Student: The target is the DUF4296 domain-containing protein from Arenibacter, with the sequence: MVKYLLPLILLFLISCNEEVVKKPKNLIQKDKMVSVLYDISLLNAGRSINQNILNEYDIVPMEYIYEKHGIDSLQLVNSDTYYASLPIVYEAIYTEVKERLENEEASINAKKEEAAKKASEKATELKKADSDEAKDGLPKT

The starting nanobody is: QVQLQESGGGLVQAGGSLRLSCAVSGIDISDAWTYWYRQAPGKQRELVAIISKRKTPAYADSAKGRFTISRDNTKNTVYLQMDNLKPEDTAVYYCNAERGVDDYWGQGTQVTVSS

Backbone model:
Amino acid sequence: MVKYLLPLILLFLISCNEEVVKKPKNLIQKDKMVSVLYDISLLNAGRSINQNILNEYDIVPMEYIYEKHGIDSLQLVNSDTYYASLPIVYEAIYTEVKERLENEEASINAKKEEAAKKASEKATELKKADSDEAKDGLPKT
Amino acid sequence: QVQLQESGGGLVQAGGSLRLSCAVSGIDISDAWTYWYRQAPGKQRELVAIISKRKTPAYADSAKGRFTISRDNTKNTVYLQMDNLKPEDTAVYYCNAERGVDDYWGQGTQVTVSS
């Protein structure tokens, strides 16, 4: 019994020494991988161009991303597993995703500030117009 | 025809600095992910630094804090600034550009750091 267990354990150790992750034949290229992970991050965090993407994507999560990029779930999992096995490459991909998310957040904040400024200016202009209209409507003669 | 030509290697004393250049022709380097690899005698080639199409860098642990990868789109050239060089940095340094499925390599430039 014991003499058969030792060779079996040795076989497991040999298998553990093999290359962990092979490059998939249908690997998602780095640029597309960045775009895919960016879209996934928007869905998960609720941080999109506020009015357009977040509201529409809360209902139809991953299937939209798969169709948009022409990929499937197995392809994504295999590609992510491969890139994760290359720590420097994986860091570069996620840093790129992070930068895109930060840039999008800054753009959204700038648009919100501009919209608030325009709404304030429009409210002031409407208030002035109502005041001018009431003044003009008063009989003078 | 795509060509990558490294330059700027040489002999330097420990603690010194070198700036490697990778001049690229035949493709627009702003459309590529570019890499610096190095290979010391008797060792496997190892990744040193990456710069993405949008100029996002990443570094091997051995390079962090000492090496800086950068890209000049107008000169179609990628650089590796290597500071505080150590004898273990002695290797042939290779530039690599990846555009989609296409993968381009330079001939390499020798960096030798004497103690």

Tutor: Everything said here about structures and binding comes from computational prediction rather than measurement.

Student: Numbering sequentially along each chain, what does R54A in the binder's CDR2 do?

Tutor: Predicted affinity is about the same. Arg54 forms a salt bridge with the target's Glu96 but also sits near the like charge of target Arg100. Alanine only grazes Glu96, and binder Thr56 loses its hydrogen bond to that residue. Losing an attraction and a repulsion together may roughly cancel out. The starting design remains the parent.

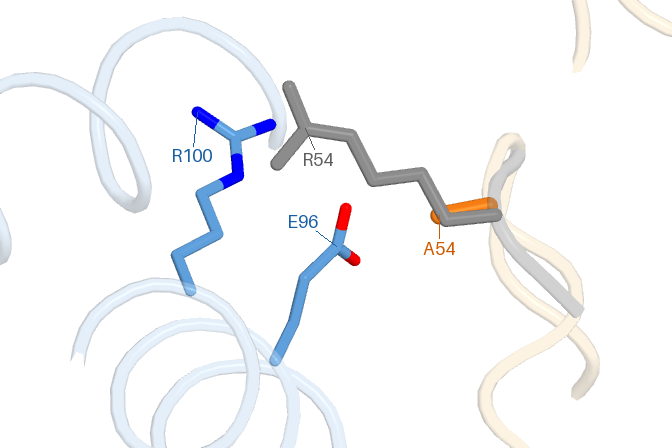
R54A is shown beside target Glu96 and Arg100, with the old side chain gray, the new one orange and target residues blue. Each close-up shows one of several predicted models, with close polar atoms joined by dashes; the text goes by what most predictions agree on, which may be fewer bonds.

Student: What about Y35V in CDR1 with I50E in CDR2?

Tutor: The modelled interface deteriorates sharply, and the mutant has no reliable placement on the target. In the parent, Tyr35 hydrogen-bonds to target Lys30, while Ile50 rests against target Ile88, Val89 and Ala92. Valine cannot make that bond, and glutamate would bring a charge to a hydrophobic patch. Either could be responsible.

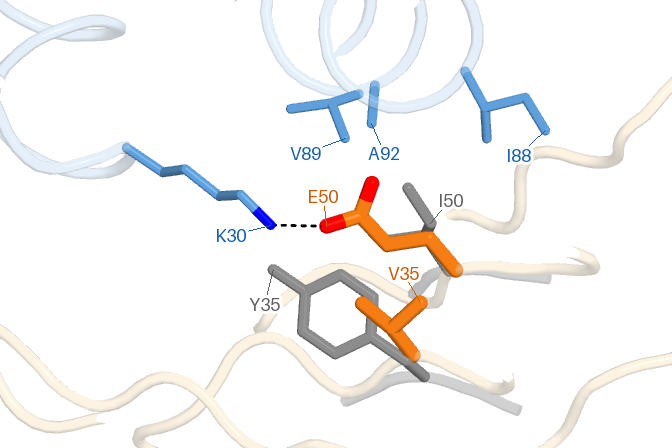
Y35V and I50E are shown with target Lys30, Ile88, Val89 and Ala92.

Student: How do T56S and A58R, both in CDR2, fare together?

Tutor: They rank far worse, again without a trustworthy pose. Thr56 lies against target Thr95 and hydrogen-bonds to Glu96 and Glu99, and Ala58 fits against target Glu91 and Ala92. Serine keeps the hydroxyl but lacks the methyl group. Arginine might seem a good partner for Glu91, yet it may be too bulky here. The two effects cannot be separated.

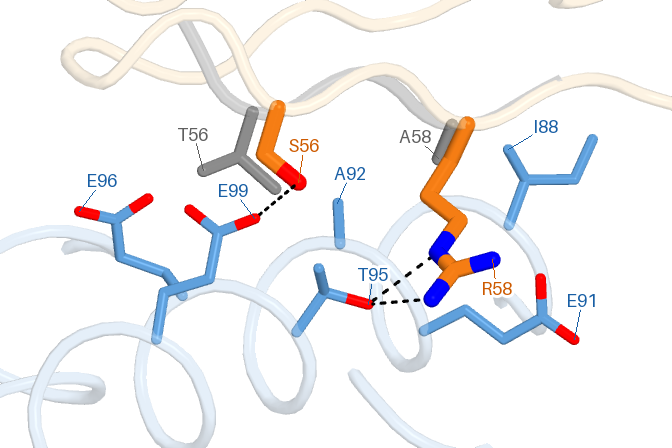
T56S and A58R are shown with target Ile88, Glu91, Ala92, Thr95, Glu96 and Glu99.

Student: And T56H on its own?

Tutor: Expected affinity hardly moves. Histidine keeps the contact with target Thr95 and the hydrogen bond to Glu96, and leans against Glu99 instead of bonding to it. The salt bridges from binder Arg54 to target Glu96 and from framework Lys64 to target Glu91 disappear, which suggests that neither is essential. The parent keeps its threonine.

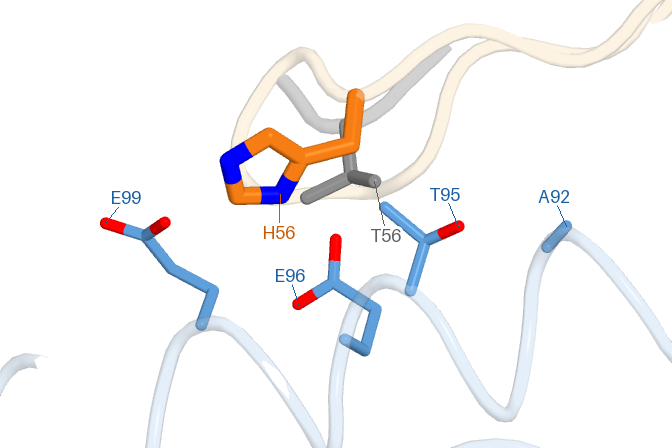
T56H is shown with target Ala92, Thr95, Glu96 and Glu99.

Student: What happens with R54Y?

Tutor: It is predicted to diminish binding. Tyrosine gives up the salt bridge, but lies against target Glu96 and Arg100 and hydrogen-bonds to the latter. Meanwhile, binder Ser52 loses its hydrogen bond to Glu96, and Thr56 loses its bond to Glu99. The ring may win its own contacts at the expense of its neighbors in the loop.

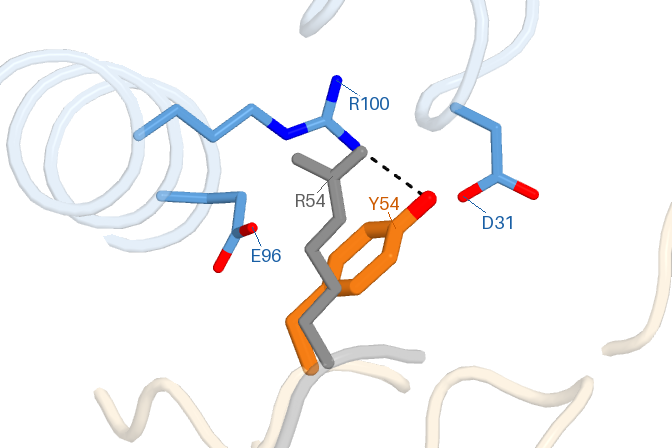
R54Y is shown with target Asp31, Glu96 and Arg100.

Student: What does E98Q do in CDR3?

Tutor: Predicted affinity is much lower. Binder Glu98 forms a salt bridge with target Lys30, whereas glutamine, nearly the same shape but neutral, offers only a hydrogen bond. Since nothing else is mutated, the negative charge itself appears to matter.

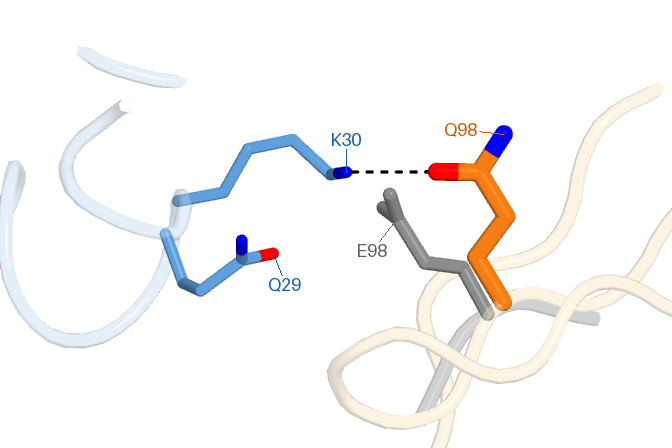
E98Q is shown with target Gln29 and Lys30.

Student: Suppose R54A is paired with V101T in CDR3?

Tutor: The mutant ranks level with the parent, and neither mutation is kept. As before, Ala54 only skims target Glu96, and Thr56 loses its hydrogen bond there. Binder residue 101 just brushes target Gln29 as either valine or threonine, so its polarity seems to matter little.

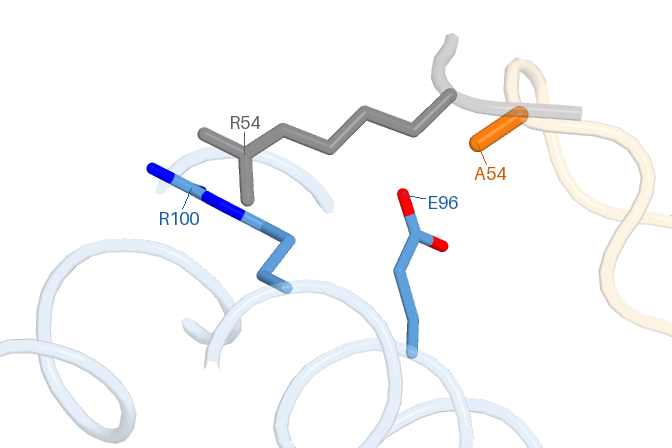
R54A is shown with target Glu96 and Arg100.

Student: How about A58L with Y59S in CDR2?

Tutor: That pair is expected to reduce affinity greatly. Leucine keeps alanine's contacts with target Glu91 and Ala92 and reaches Ile88 too, but binder Thr56 loses its hydrogen bond to Glu96. Tyr59 only grazes Ile88 and Glu91, and serine grazes Ile88 alone. These changes do not readily explain so large a drop. Crowding at position 58 would also fit the arginine mutant, but both cases include a second mutation.

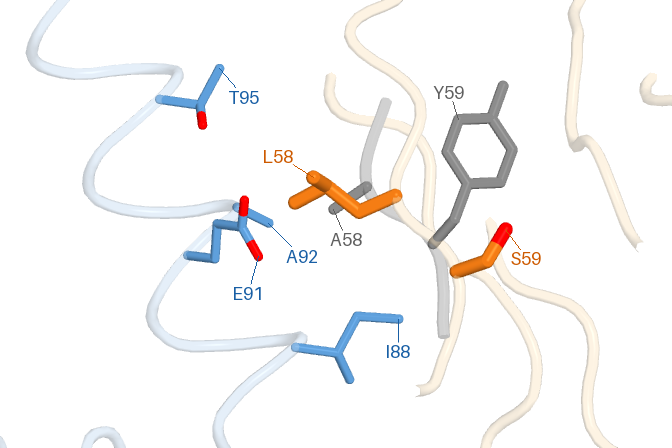
A58L and Y59S are shown with target Ile88, Glu91, Ala92 and Thr95.

Student: What is the result of K53T, also in CDR2?

Tutor: The modelled interface improves, and this mutant becomes the parent. Lys53 lies against target Asp31 and forms a salt bridge with it. Threonine stays in contact and makes a hydrogen bond instead. A short, less flexible side chain may meet the aspartate at a lower cost in lost motion than a long lysine does.

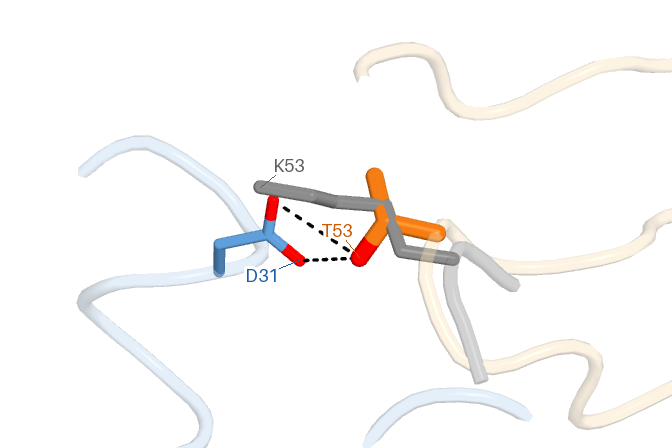
K53T is shown with target Asp31.

Student: With Thr53 in place, what do R54S and Y59V do?

Tutor: Predicted affinity is lower. Serine replaces arginine's salt bridge to target Glu96 with a hydrogen bond and no longer reaches Arg100, while Val59 only brushes target Ile88. Binder Ala60 gains contact with Ile88, but Thr53 no longer sits snugly against Asp31. That hints at a shifted loop, which either mutation could cause.

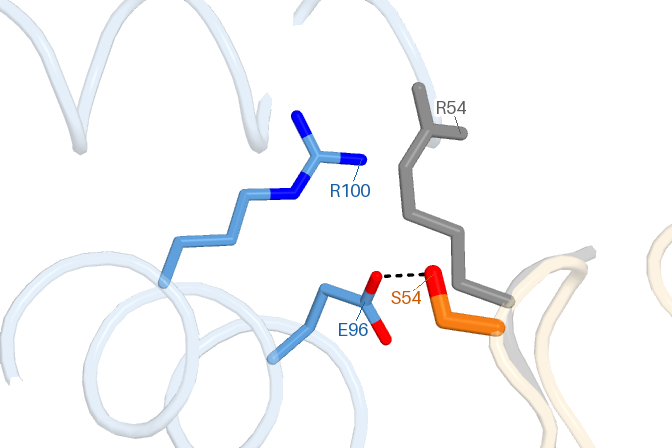
R54S is shown with target Glu96 and Arg100.

Student: And W33L in CDR1 combined with T53Y?

Tutor: The mutant ranks far worse, and no dependable binding pose emerges. In the parent, Trp33 spans target Lys30, Asp31, Ala92 and Ile93 and hydrogen-bonds to Asp31. Leucine is smaller and cannot make that bond, while tyrosine puts a large ring where compact Thr53 meets the same aspartate. Both of these links to Asp31 are probably disturbed.

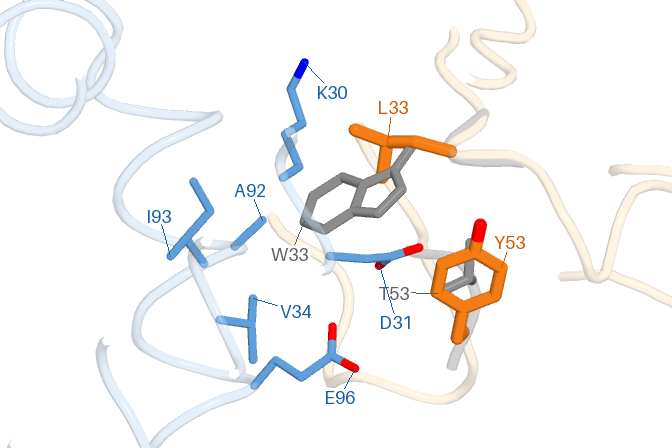
W33L and T53Y are laid onto the parent's pose, with target Lys30, Asp31, Val34, Ala92, Ile93 and Glu96.

Student: What about I29V in CDR1 with S52T in CDR2?

Tutor: Predicted binding is essentially unchanged, so the parent stays. Binder residue 29 has no lasting contact with the target in either form. Thr52 preserves serine's hydrogen bond to target Glu96 and adds some packing there, while binder Ala58 loses contact with Glu91. Keeping the hydroxyl may be what makes the swap tolerable.

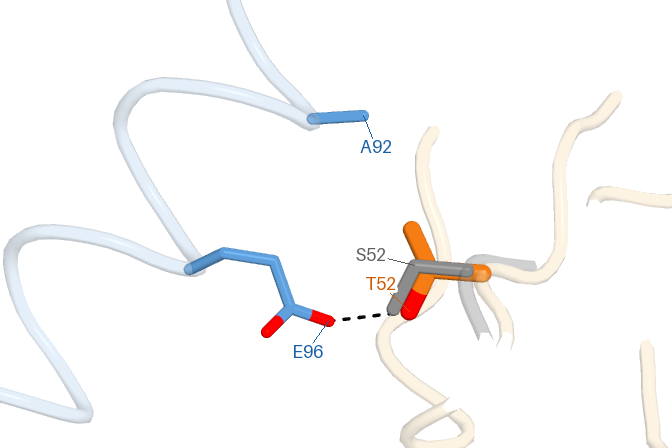
S52T is shown with target Ala92 and Glu96.

Student: How does R54A fare alongside P57T in CDR2?

Tutor: The pair is predicted to boost binding, and both mutations join Thr53 in the new parent. Ala54 now sits against target Glu96, without the salt bridge but also without a positive charge near Arg100. Neither proline nor threonine at binder position 57 holds a contact with the target, though removing proline could let the loop settle differently. R54A makes little difference in the earlier mutants, but those carry Lys53, so the gain cannot be assigned to P57T alone.

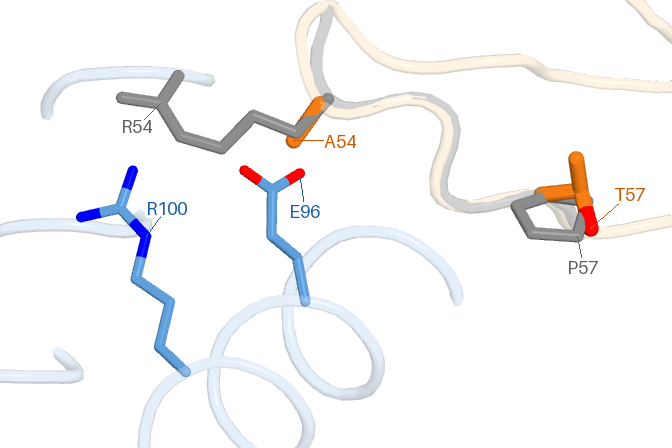
R54A and P57T are shown with target Glu96 and Arg100.

Student: What does W33Y do to this parent?

Tutor: The modelled interface deteriorates badly. Tyrosine keeps the contact with target Lys30 but loses tryptophan's packing against Ala92 and Ile93, along with the hydrogen bond to Asp31. Being aromatic is apparently not enough. The broad indole and its NH group seem to be what suit this site, which also fits the mutant carrying Leu33.

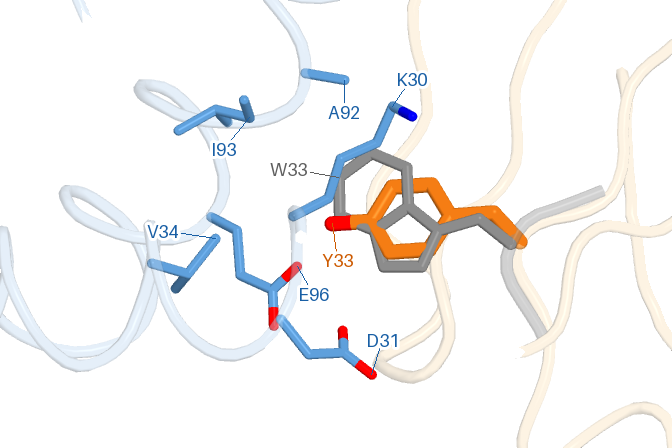
W33Y is shown with target Lys30, Asp31, Val34, Ala92, Ile93 and Glu96.

Student: And I50A together with V101I?

Tutor: These are expected to reduce affinity. Ile50 covers target Ile88, Val89 and Ala92, whereas alanine only just reaches Ile88, although binder Ala58 gains contact there. Ile101 brushes target Gln29 much as valine does. Lost hydrophobic packing at position 50 is the likelier cause, though this mutant does not isolate it.

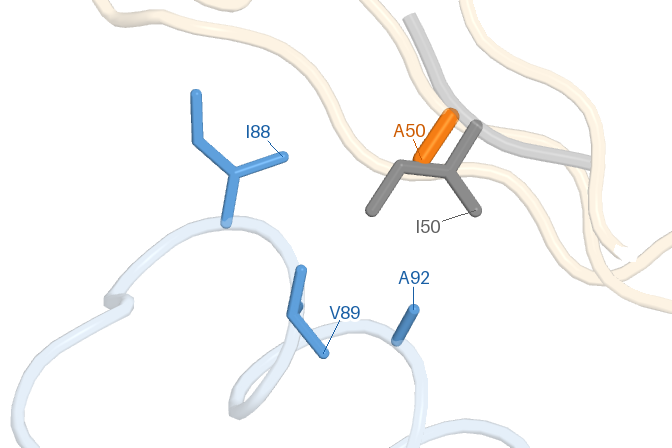
I50A is shown with target Ile88, Val89 and Ala92.

Student: Which design is best overall?

Tutor: The one carrying K53T, R54A and P57T. It ranks far better than the starting nanobody, and its interface is predicted with confidence. Its sequence is: QVQLQESGGGLVQAGGSLRLSCAVSGIDISDAWTYWYRQAPGKQRELVAIISTAKTTAYADSAKGRFTISRDNTKNTVYLQMDNLKPEDTAVYYCNAERGVDDYWGQGTQVTVSS

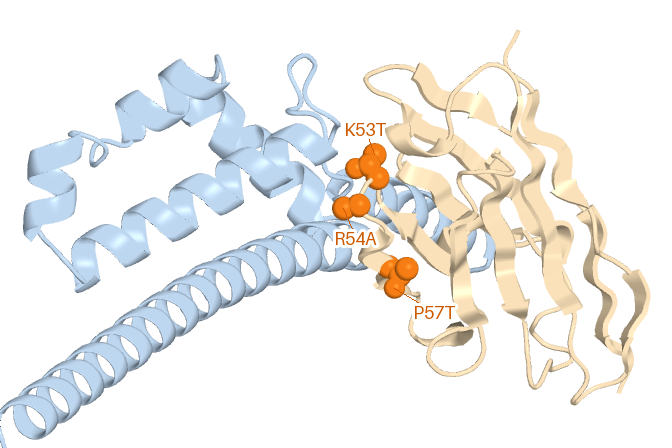
The final complex is shown with the target pale blue, the binder pale orange and the side chains that differ from the start as orange spheres.

Student: So what does this target want from a binder?

Tutor: On a largely helical surface, the predictions favor tryptophan at binder position 33, reaching target Lys30, Asp31, Ala92 and Ile93, and a negative charge at 98 facing Lys30. Single mutations support both. The best design also retains Tyr35, bonded to Lys30, and hydrophobic side chains against the target's Ile88 patch, namely Ile50 and framework Leu47.

In CDR2, they favor compact residues: threonine at 53 for target Asp31, serine or threonine at 52 for Glu96, and alanine at 54 together with threonine at 57. Thr56 bonds to target Glu99, though histidine is tolerated, and Ala58 fits against Glu91 and Ala92, with binder Lys64 also pairing with Glu91.

They argue against a smaller side chain at 33, neutralizing 98, or tyrosine at 54. Less certainly, because the evidence comes from paired mutations, they disfavor shrinking or charging 50, enlarging 58, and replacing Tyr35 or Tyr59. Salt bridges need judging individually: the one to target Lys30 appears crucial to predicted binding, while the best design does without those to Asp31 and Glu96.